Substitutions in a nanobody designed against Peptidase E

The target is Peptidase E from Flavobacterium: MKNKRLLLFLMVFSLAVSAFEMHKFYVSVTQINFAQDKKTIQITSRIFIDDLNNTLEKKHKKKFYIGSTKESDEELHLLKNYINENFSVKVNNKPKQVVYLDKEIEDDVIILYQVIRDIPKINSLEIKNTLLFDFLPEQQHIIHTQVLDKKQSALLTLENPAELLKY

The starting nanobody, numbered sequentially along the chain as the target is: QVQLQESGGGLVQPGGSLRLSCAASGRTSSIKGMSWFRQAPGKEREFVAVANLILGATFYADSVQGRFTVSRDDAKNTVYLQMNSLKPEDTAVYYCAISYNSRDYTDIDYWGQGTQVTVSA

The predicted pose of the binder on its target:
């Protein structure tokens, strides 16, 4: 009965390893604020640097150094394309251009700054975020919105990558 | 070296509320998480809530989701736990904790001494 005991041992060991890793954060946080006086939607996203670089490396099959002095113009271009393909917003049921402004580093996260211009009023936002899902299926995206005096939040996952919020 | 000053525990009836406080002093510039754990008699210490300072987000154990709120006052390096709709099973010693690890909420560098919360009719 040695084979049955070995199979049981391997099954128990596998479960313990999986439970041990469940306490890590696989999360990003995006704040979306409406500046009505400027007719703009301001978007700030906090993403772990290593998760982003590893995802881009696997997608493009080369090392990425986003957020360091080794970052190249090609890497930045590929990052912008990746964001454009994997983050989108509909305002009042119409797709809107999300414009990249800048990024900065704070500790082990990248902060992405984006805007949507020419928005006089918001009745609804639909946010879709599929960043990192190709290589991190447990990734979650926390979305916080503030539209005038209304605050709403959403949690986006691989199974539910988009949310419609009404104001 | 960080010192943690907890307060706000006590006796409360089921359905009541309490607010716990934990002030951090000393070398606080490297703190990346401020959290609450609890330990009921005869049980292991369990995670309750965390304020992740790098992500700017809060996370909760399933058993307290929707009833407890963790918040923070950056100027005072103080974390709070607002506990609403308290149940007898919330009875425990509550521990403030801080972490220098932004990725793992169980990687604790300093523990408070604990404050007793008792929920009893």
């Amino acid at each position: 009965m040695k084979n049955k005991r070995l199979l049981l041992f391997l099954m128990v060991f596998s479960l313990a390893v999986s439970a041990f890793e469940m306490h890590k954060f696989y999360v990003s946080v995006t704040q979306i604020n409406f500046a009505q006086d400027k007719k703009t939607i301001q978007i700030t996203s906090r993403i772990f640097i290593d998760d982003l670089n590893n995802t881009l490396e696997k997608k493009h099959k080369k090392k990425f150094y986003i957020g360091s002095t080794k970052e190249s113009d090609e890497e930045l271009h590929l990052l912008k394309n990746y964001i454009n393909e994997n983050f989108s917003v509909k305002v009042n049921n119409k797709p809107k251009q999300v414009v990249y402004l800048d990024k900065e580093i704070e500790d082990d996260v990248i902060i992405l700054y984006q805007v949507i211009r020419d928005i006089p009023k918001i009745n609804s936002l639909e946010i879709k975020n599929t960043l990192l899902f190709d290589f991190l299926p447990e990734q979650q995206h926390i979305i916080h919105t503030q539209v005038l005096d209304k605050k709403q939040s959403a949690l986006l996952t691989l199974e539910n990558p988009a949310e419609l919020l009404k104001y | 070296q960080v010192q943690l000053q907890e307060s706000g525990g006590g006796l409360v009836q089921p359905g009541g509320s309490l607010r716990l406080s934990c002030a951090a002093s000393g070398r606080t510039s490297s703190i990346k998480g401020m959290s609450w754990f609890r330990q009921a008699p005869g049980k292991e210490r369990e995670f309750v809530a965390v304020a992740n300072l790098i992500l700017g987000a809060t996370f909760y154990a399933d058993s307290v989701q929707g009833r407890f709120t963790v918040s923070r006052d950056d100027a005072k390096n103080t974390v709070y736990l607002q506990m609403n709709s308290l149940k007898p099973e919330d009875t425990a010693v509550y521990y403030c904790a801080i972490s220098y690890n932004s990725r793992d909420y169980t990687d604790i560098d300093y523990w408070g001494q604990g404050t007793q919360v008792t929920v009893s009719a």

All structures and binding outcomes described here come from computation, not from measurement.

What happens with phenylalanine in place of Tyr105, in the binder's CDR3 loop?

Prediction: Binding is essentially unchanged, and the starting design remains the incumbent, the best design so far. Tyr105 lies against the target's His23 and Phe25 and shares a backbone hydrogen bond with His23. Phenylalanine keeps both ring contacts, although the hydrogen bond drops out. This suggests that the aromatic ring does much of the work here.

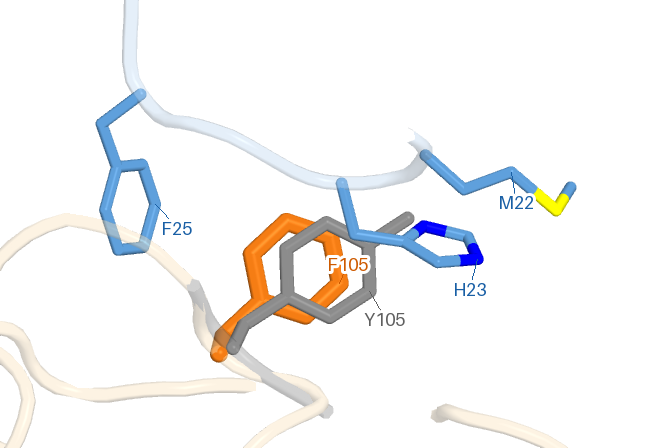
Phenylalanine (orange) in place of Tyr105 (gray), with the target's Met22, His23 and Phe25 in blue. The close-ups each come from a single predicted structure, whose polar contacts are dashed; the text counts only contacts that most of the models share.

How does the binder fare with leucine in place of Ile54, in CDR2?

Prediction: Binding stays about level, so the substitution is not kept. Both isomers touch the target's Asp107 and Val109 and hydrogen-bond through their backbone to its Arg46. Leucine also reaches target Glu106, while binder Asp104 loses touch with target His23. A similarly sized hydrophobic side chain seems to serve equally well.

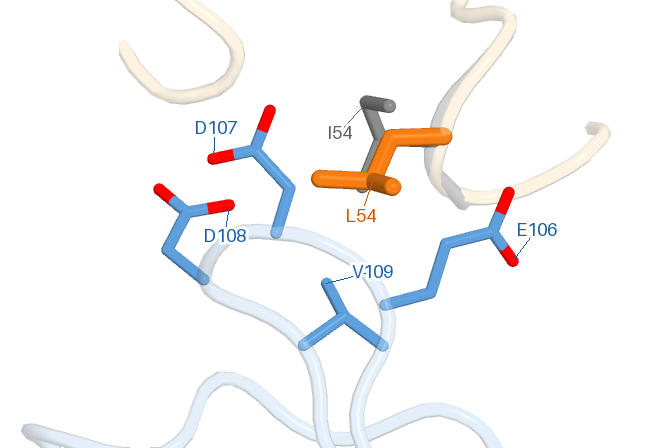
Leucine in place of Ile54, beside the target's Glu106, Asp107, Asp108 and Val109.

What about lysine in place of Asn52 in CDR2, together with glutamate in place of Ser102 in CDR3?

Prediction: Binding is greatly reduced, and the candidate cannot be placed reliably on the target. In the incumbent, Asn52 only grazes target Phe25, and Ser102 hydrogen-bonds to target Asp108. Glutamate might be repelled by that aspartate, and lysine might fit poorly beside the aromatic ring, but the two effects cannot be separated.

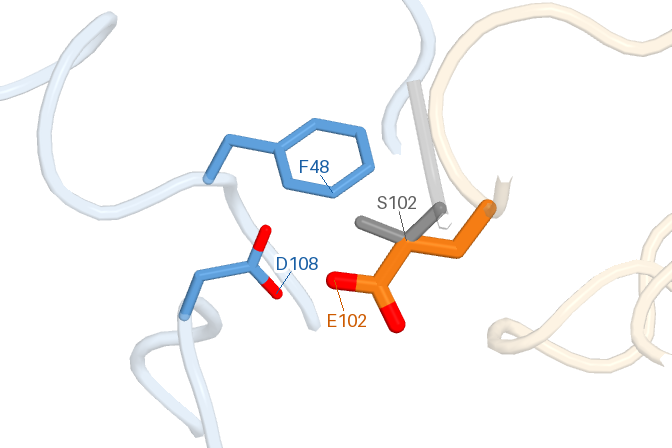
Glutamate in place of Ser102, near the target's Phe48 and Asp108.

What does tryptophan in place of the binder's Ile54 do?

Prediction: It sharply reduces binding. No dependable complex emerges, so the contacts that isoleucine makes with the target's Arg46, Asp107 and Val109 have no counterpart to compare. Since leucine is tolerated here, the likely difficulty is the size and shape of the rigid indole ring.

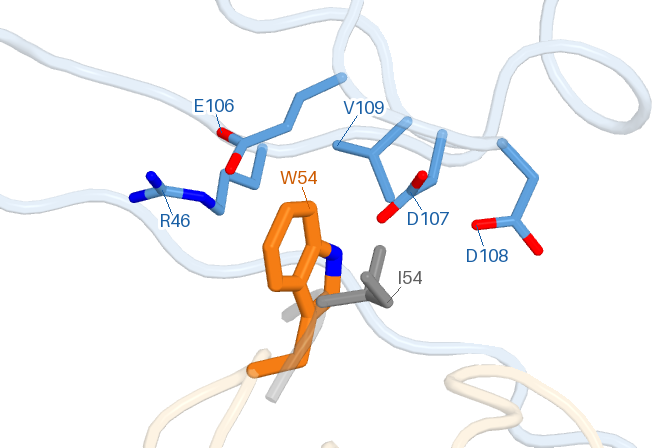
Tryptophan in place of Ile54, with the target's Arg46 and Glu106 through Val109.

How does arginine in place of Phe59, in the binder's CDR2, compare?

Prediction: Binding is improved, and this candidate becomes the incumbent. Phe59 touches the target's Phe25, Val27 and Ile142, whereas arginine keeps only Phe25. Elsewhere, binder Asn52 settles against target Phe25 and binder Leu55 gains target Arg46 and Val109, though binder Arg103 loses a hydrogen bond to the Phe25 backbone. Arginine can rest against a ring while leaving its charged tip available to water or polar partners. The gain may come from that, or from closer seating of the loop.

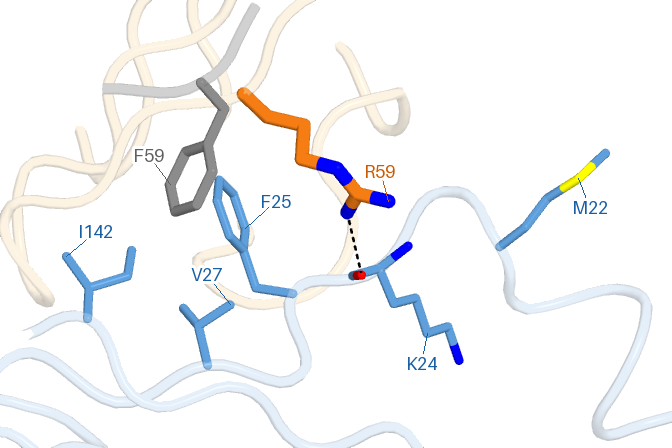
Arginine in place of Phe59, shown with the target's Phe25, Val27 and Ile142.

What follows from glutamate in place of Leu55, also in CDR2?

Prediction: Binding is reduced by a wide margin, with no trustworthy arrangement of the two proteins. The incumbent's Leu55 nestles among the target's Phe25, Arg46, Phe48 and Val109. Despite the arginine, this patch is mostly hydrophobic, and a carboxylate would probably give up its surrounding water for little in return.

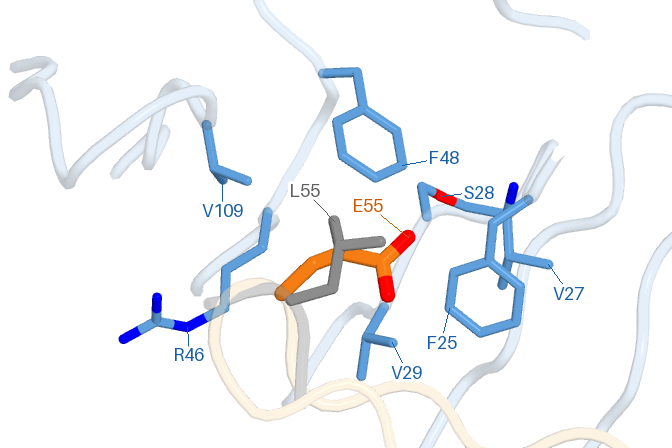
Glutamate in place of Leu55, among the target's Phe25, Val27, Val29, Arg46, Phe48 and Val109.

And with glycine in place of the binder's Leu55?

Prediction: Again binding is heavily reduced, and the binder's position becomes uncertain. Glycine adds no charge, but it removes the side chain that meets the target's Phe25, Arg46, Phe48 and Val109. Taken with the glutamate result, this suggests that the patch needs to be filled by a hydrophobic group.

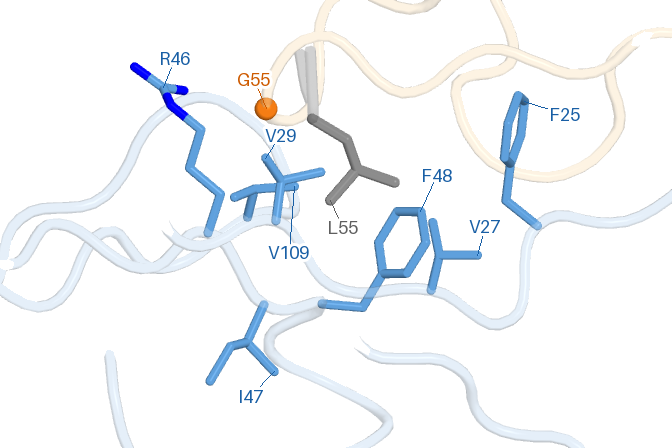
Glycine in place of Leu55, overlaid on the incumbent's pose near the target's Phe25, Arg46, Phe48 and Val109.

What if the binder carries leucine in place of Ile54 and tyrosine in place of Arg103?

Prediction: Binding is much reduced, and no convincing complex forms. In the incumbent's CDR3, Arg103 makes a salt bridge with target Asp51, touches target Lys24 and Phe48, and pairs its backbone with that of target Phe25. Leucine at position 54 is neutral in the starting design, so suspicion falls on the tyrosine, which has no positive charge to offer the aspartate.

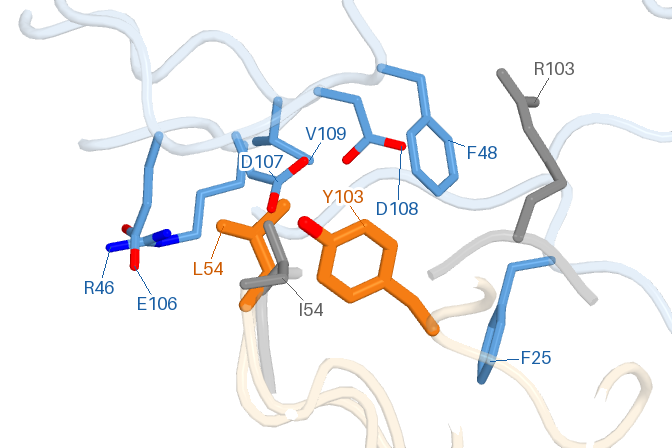
Tyrosine in place of Arg103 and leucine in place of Ile54, overlaid on the incumbent's pose with the target's Phe25, Arg46, Phe48 and Asp107.

What is the effect of leucine in place of Gly56, in the binder's CDR2?

Prediction: Binding is improved, and Leu56 joins Arg59 in the incumbent. Glycine makes only a glancing contact with target Val29, while leucine reaches target Arg46 and leans against it. An arginine has a hydrocarbon stem as well as a charged tip, so added nonpolar contact is a plausible source of the gain.

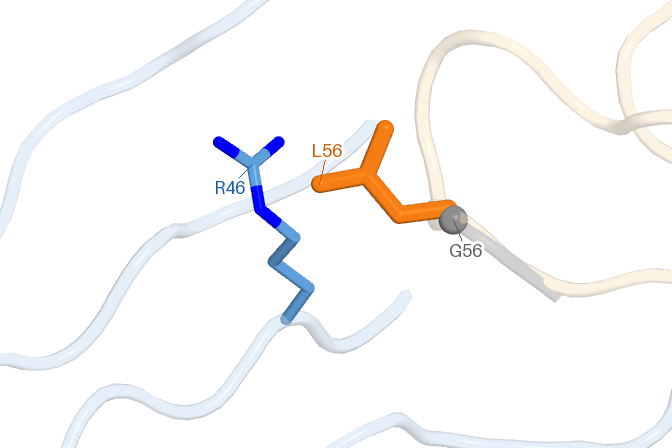
Leucine in place of Gly56, next to the target's Arg46.

In this incumbent, what does phenylalanine in place of Tyr105 do?

Prediction: It leaves binding about the same, and tyrosine stays. Both rings lie along the target's His23, Lys24 and Phe25, and both residues make the backbone hydrogen bond with His23. Phenylalanine lacks the hydroxyl and loses tyrosine's hydrogen bond to the backbone of target Met22, which therefore appears to contribute little.

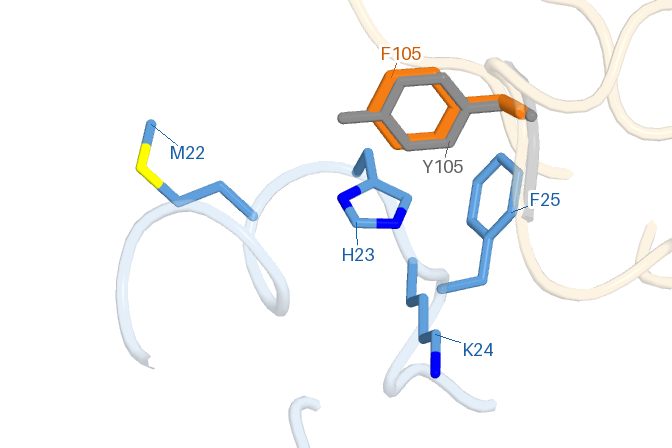
Phenylalanine in place of Tyr105, alongside the target's Met22, His23, Lys24 and Phe25.

How does threonine in place of the binder's Ser102 fare?

Prediction: There is no appreciable change in binding, and the incumbent stands. Like serine, threonine touches target Phe48 and hydrogen-bonds to target Asp108. It also presses more closely on that aspartate, and binder Ile54 picks up target Glu106. The extra methyl group seems to fit without adding anything useful.

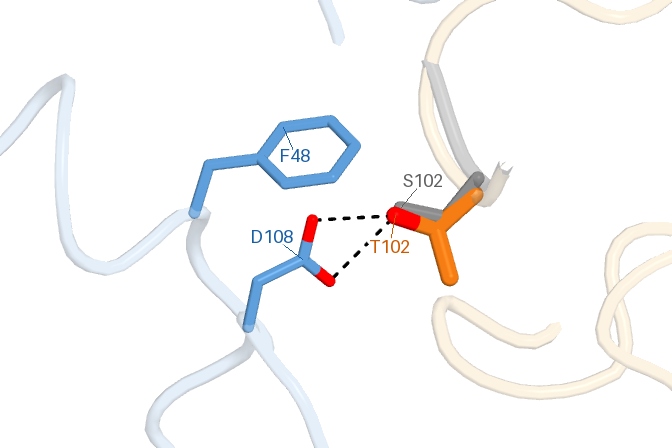
Threonine in place of Ser102, with the target's Phe48 and Asp108.

What comes of giving the binder histidine in place of Leu56 and valine in place of Tyr105?

Prediction: Binding is greatly reduced. Histidine still meets target Arg46, as leucine does. Valine, however, holds no lasting contact with the target's Met22 to Phe25 stretch, and binder Thr106 comes away from target His23. The lost contacts point toward the missing aromatic ring, though histidine may share responsibility.

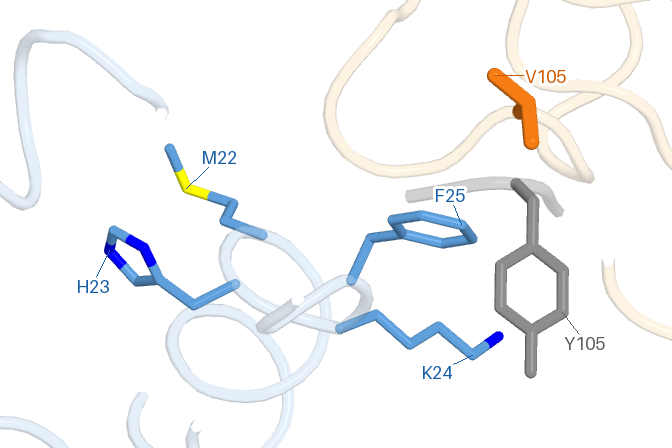
Valine in place of Tyr105, shown with the target's Met22 through Phe25.

What happens with glycine in place of Asp104, in the binder's CDR3?

Prediction: A large reduction in binding follows. Asp104 rests against the target's His23 and Lys24, which glycine hardly reaches, and a new contact between binder Leu55 and target Val27 does not compensate. Aspartate may offer a favorable charge near the lysine or help hold the loop in shape, whereas glycine would make it more flexible.

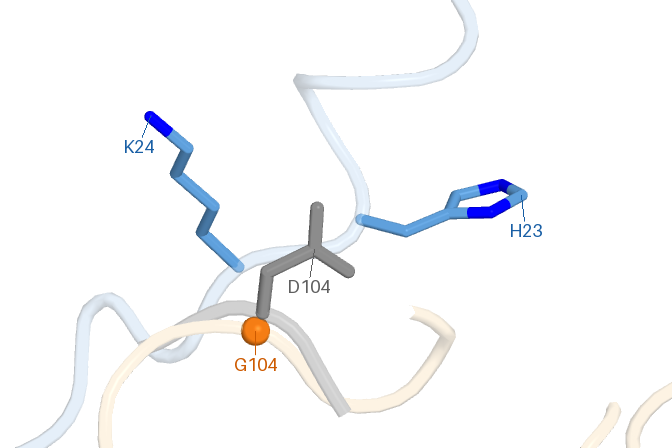
Glycine in place of Asp104, near the target's His23 and Lys24.

How does the binder respond to tyrosine in place of Ser102 plus asparagine in place of Tyr105?

Prediction: Binding is reduced. Tyr102 touches the target's Phe48 and Asp108, but its hydrogen bond goes to target Asp50 instead of Asp108. Asn105 retains only target Phe25, giving up the hold on Met22, His23 and Lys24. Other contacts shift too: binder Lys32 gains a salt bridge with target Asp108, and binder Leu55 trades target Val109 for Val27. Losing the ring at position 105 is a plausible cost, but neither substitution is tested alone.

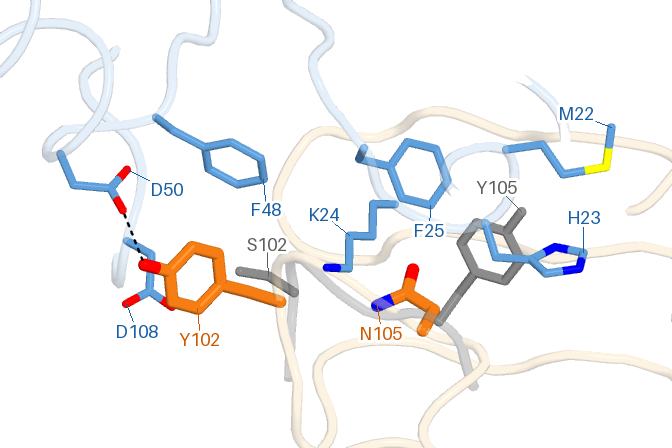
Asparagine in place of Tyr105 and tyrosine in place of Ser102, with the target's His23, Phe25, Phe48, Asp50 and Asp108.

What about tryptophan in place of Arg103 with phenylalanine in place of Tyr105, both in CDR3?

Prediction: Binding is severely reduced, and the candidate finds no well-defined position on the target. Phenylalanine alone makes little difference in this same incumbent, which implicates the tryptophan. Like tyrosine at position 103, it cannot form the salt bridge with target Asp51, and its bulk may also crowd target Phe48.

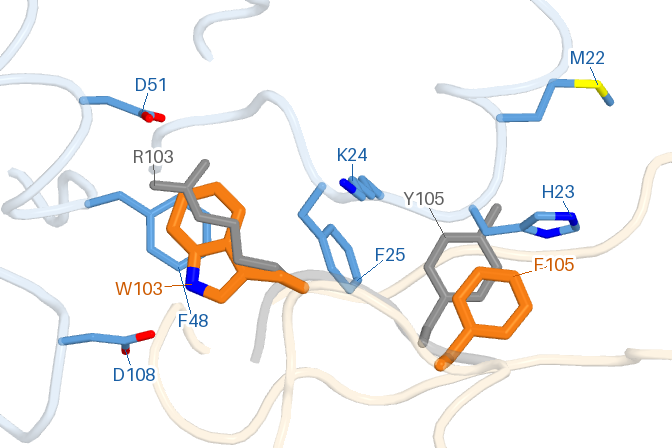
Tryptophan in place of Arg103 and phenylalanine in place of Tyr105, overlaid on the incumbent's pose with the target's His23, Phe25, Phe48 and Asp51.

What results from glutamate in place of Asp104 and leucine in place of Tyr105 in the binder?

Prediction: Binding is strongly reduced. Glutamate keeps the negative charge but only brushes the target's Phe20 and Lys24, where aspartate sits against His23 and Lys24. Leucine keeps target Phe25 but loses tyrosine's other contacts and its hydrogen bonds. Gains elsewhere, including a salt bridge from binder Arg103 to target Asp50, do not make up the difference. Preserving charge and hydrophobicity is apparently not enough for this pair, though either substitution could dominate.

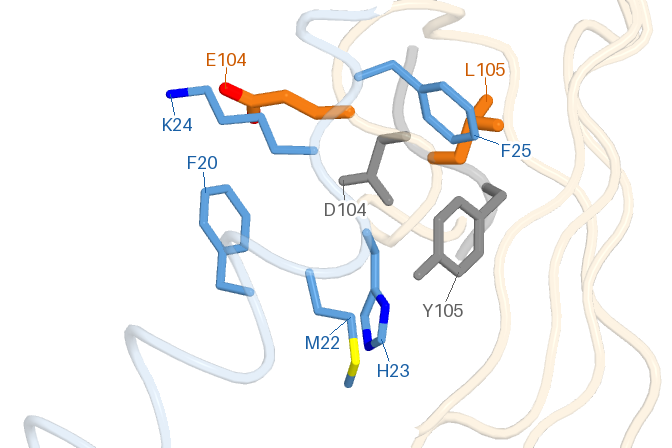
Leucine in place of Tyr105 and glutamate in place of Asp104, beside the target's Phe20 and Met22 through Phe25.

What if the binder has isoleucine in place of Leu55 in CDR2 and tyrosine in place of Thr106 in CDR3?

Prediction: The pair improves binding, and both substitutions pass into the incumbent. Isoleucine keeps the target's Arg46, Phe48 and Val109, gives up Phe25, and adds Val27 and Ile47. Tyr106 touches target His23, as threonine does. Binder Arg103 regains its additional hydrogen bond to the backbone of target Phe25, while binder Asp104 leaves His23. Isoleucine's branching may suit the target's hydrophobic strands, or tyrosine may cover the histidine better, but the credit cannot be divided.

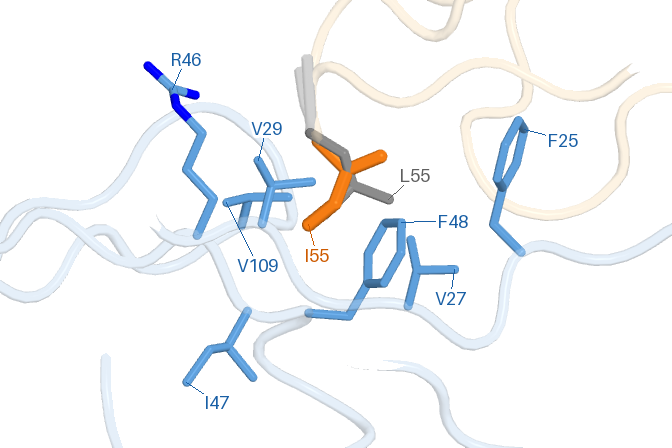
Isoleucine in place of Leu55, among the target's Phe25, Val27, Arg46, Ile47, Phe48 and Val109.

What does threonine in place of Asn52 do in the binder's CDR2?

Prediction: Binding is reduced, so asparagine stays. Either residue touches target Phe25, and the differences lie elsewhere. Binder Ile54 gains target Glu106, but binder Ile55 loses target Val27, binder Tyr105 loses target Lys24, and binder Arg103 loses its additional hydrogen bond to Phe25. Threonine branches close to the backbone and may nudge both loops out of their earlier fit.

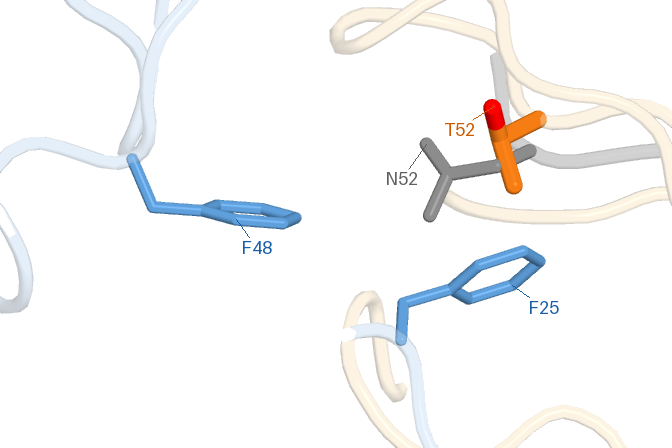
Threonine in place of Asn52, with the target's Phe25 and Phe48.

The best design overall has isoleucine in place of Leu55, leucine in place of Gly56, arginine in place of Phe59 and tyrosine in place of Thr106. Its predicted binding is greatly improved over the start, and its interface is modelled with confidence. Its sequence is: QVQLQESGGGLVQPGGSLRLSCAASGRTSSIKGMSWFRQAPGKEREFVAVANLIILATRYADSVQGRFTVSRDDAKNTVYLQMNSLKPEDTAVYYCAISYNSRDYYDIDYWGQGTQVTVSA

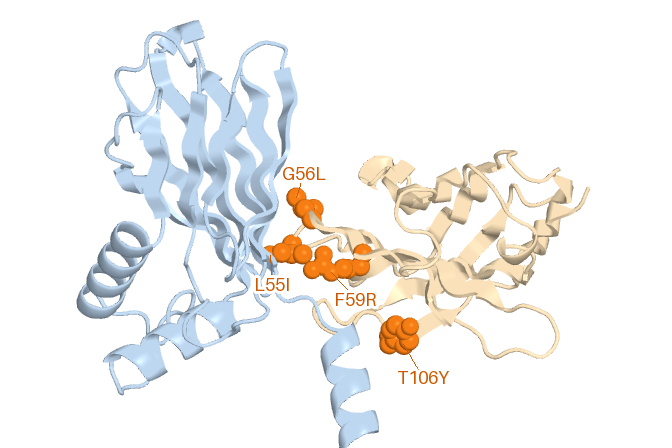
The whole final complex, with the target in pale blue, the binder in pale orange and the side chains that differ from the start as orange spheres.

What does this target want from a binder?

In CDR2, the predictions favor medium-sized aliphatic side chains: isoleucine or leucine at position 54 beside target Asp107 and Val109, the same kind at 55 in the hydrophobic patch around target Phe48, and leucine at 56 against target Arg46. Next to target Phe25, they prefer asparagine to threonine at binder position 52 and arginine to phenylalanine at 59. In the final model that arginine also hydrogen-bonds to target Gln140.

In CDR3, they favor a small hydroxyl side chain at 102 for target Asp108, arginine at 103 for target Asp51, aspartate at 104 beside target Lys24, and an aromatic ring at 105 along target His23 to Phe25. Tyrosine fits at 106, though it is tested only together with isoleucine at 55. The salt bridge from Lys32 in CDR1 to target Asp107 appears in both the starting and final models, but its worth is untested.

The predictions argue against tryptophan at binder position 54, glutamate or glycine at 55, and glycine at 104. On the less direct evidence of paired substitutions, they also disfavor an aromatic residue at 103, a nonaromatic one at 105, and lysine at 52 combined with glutamate at 102.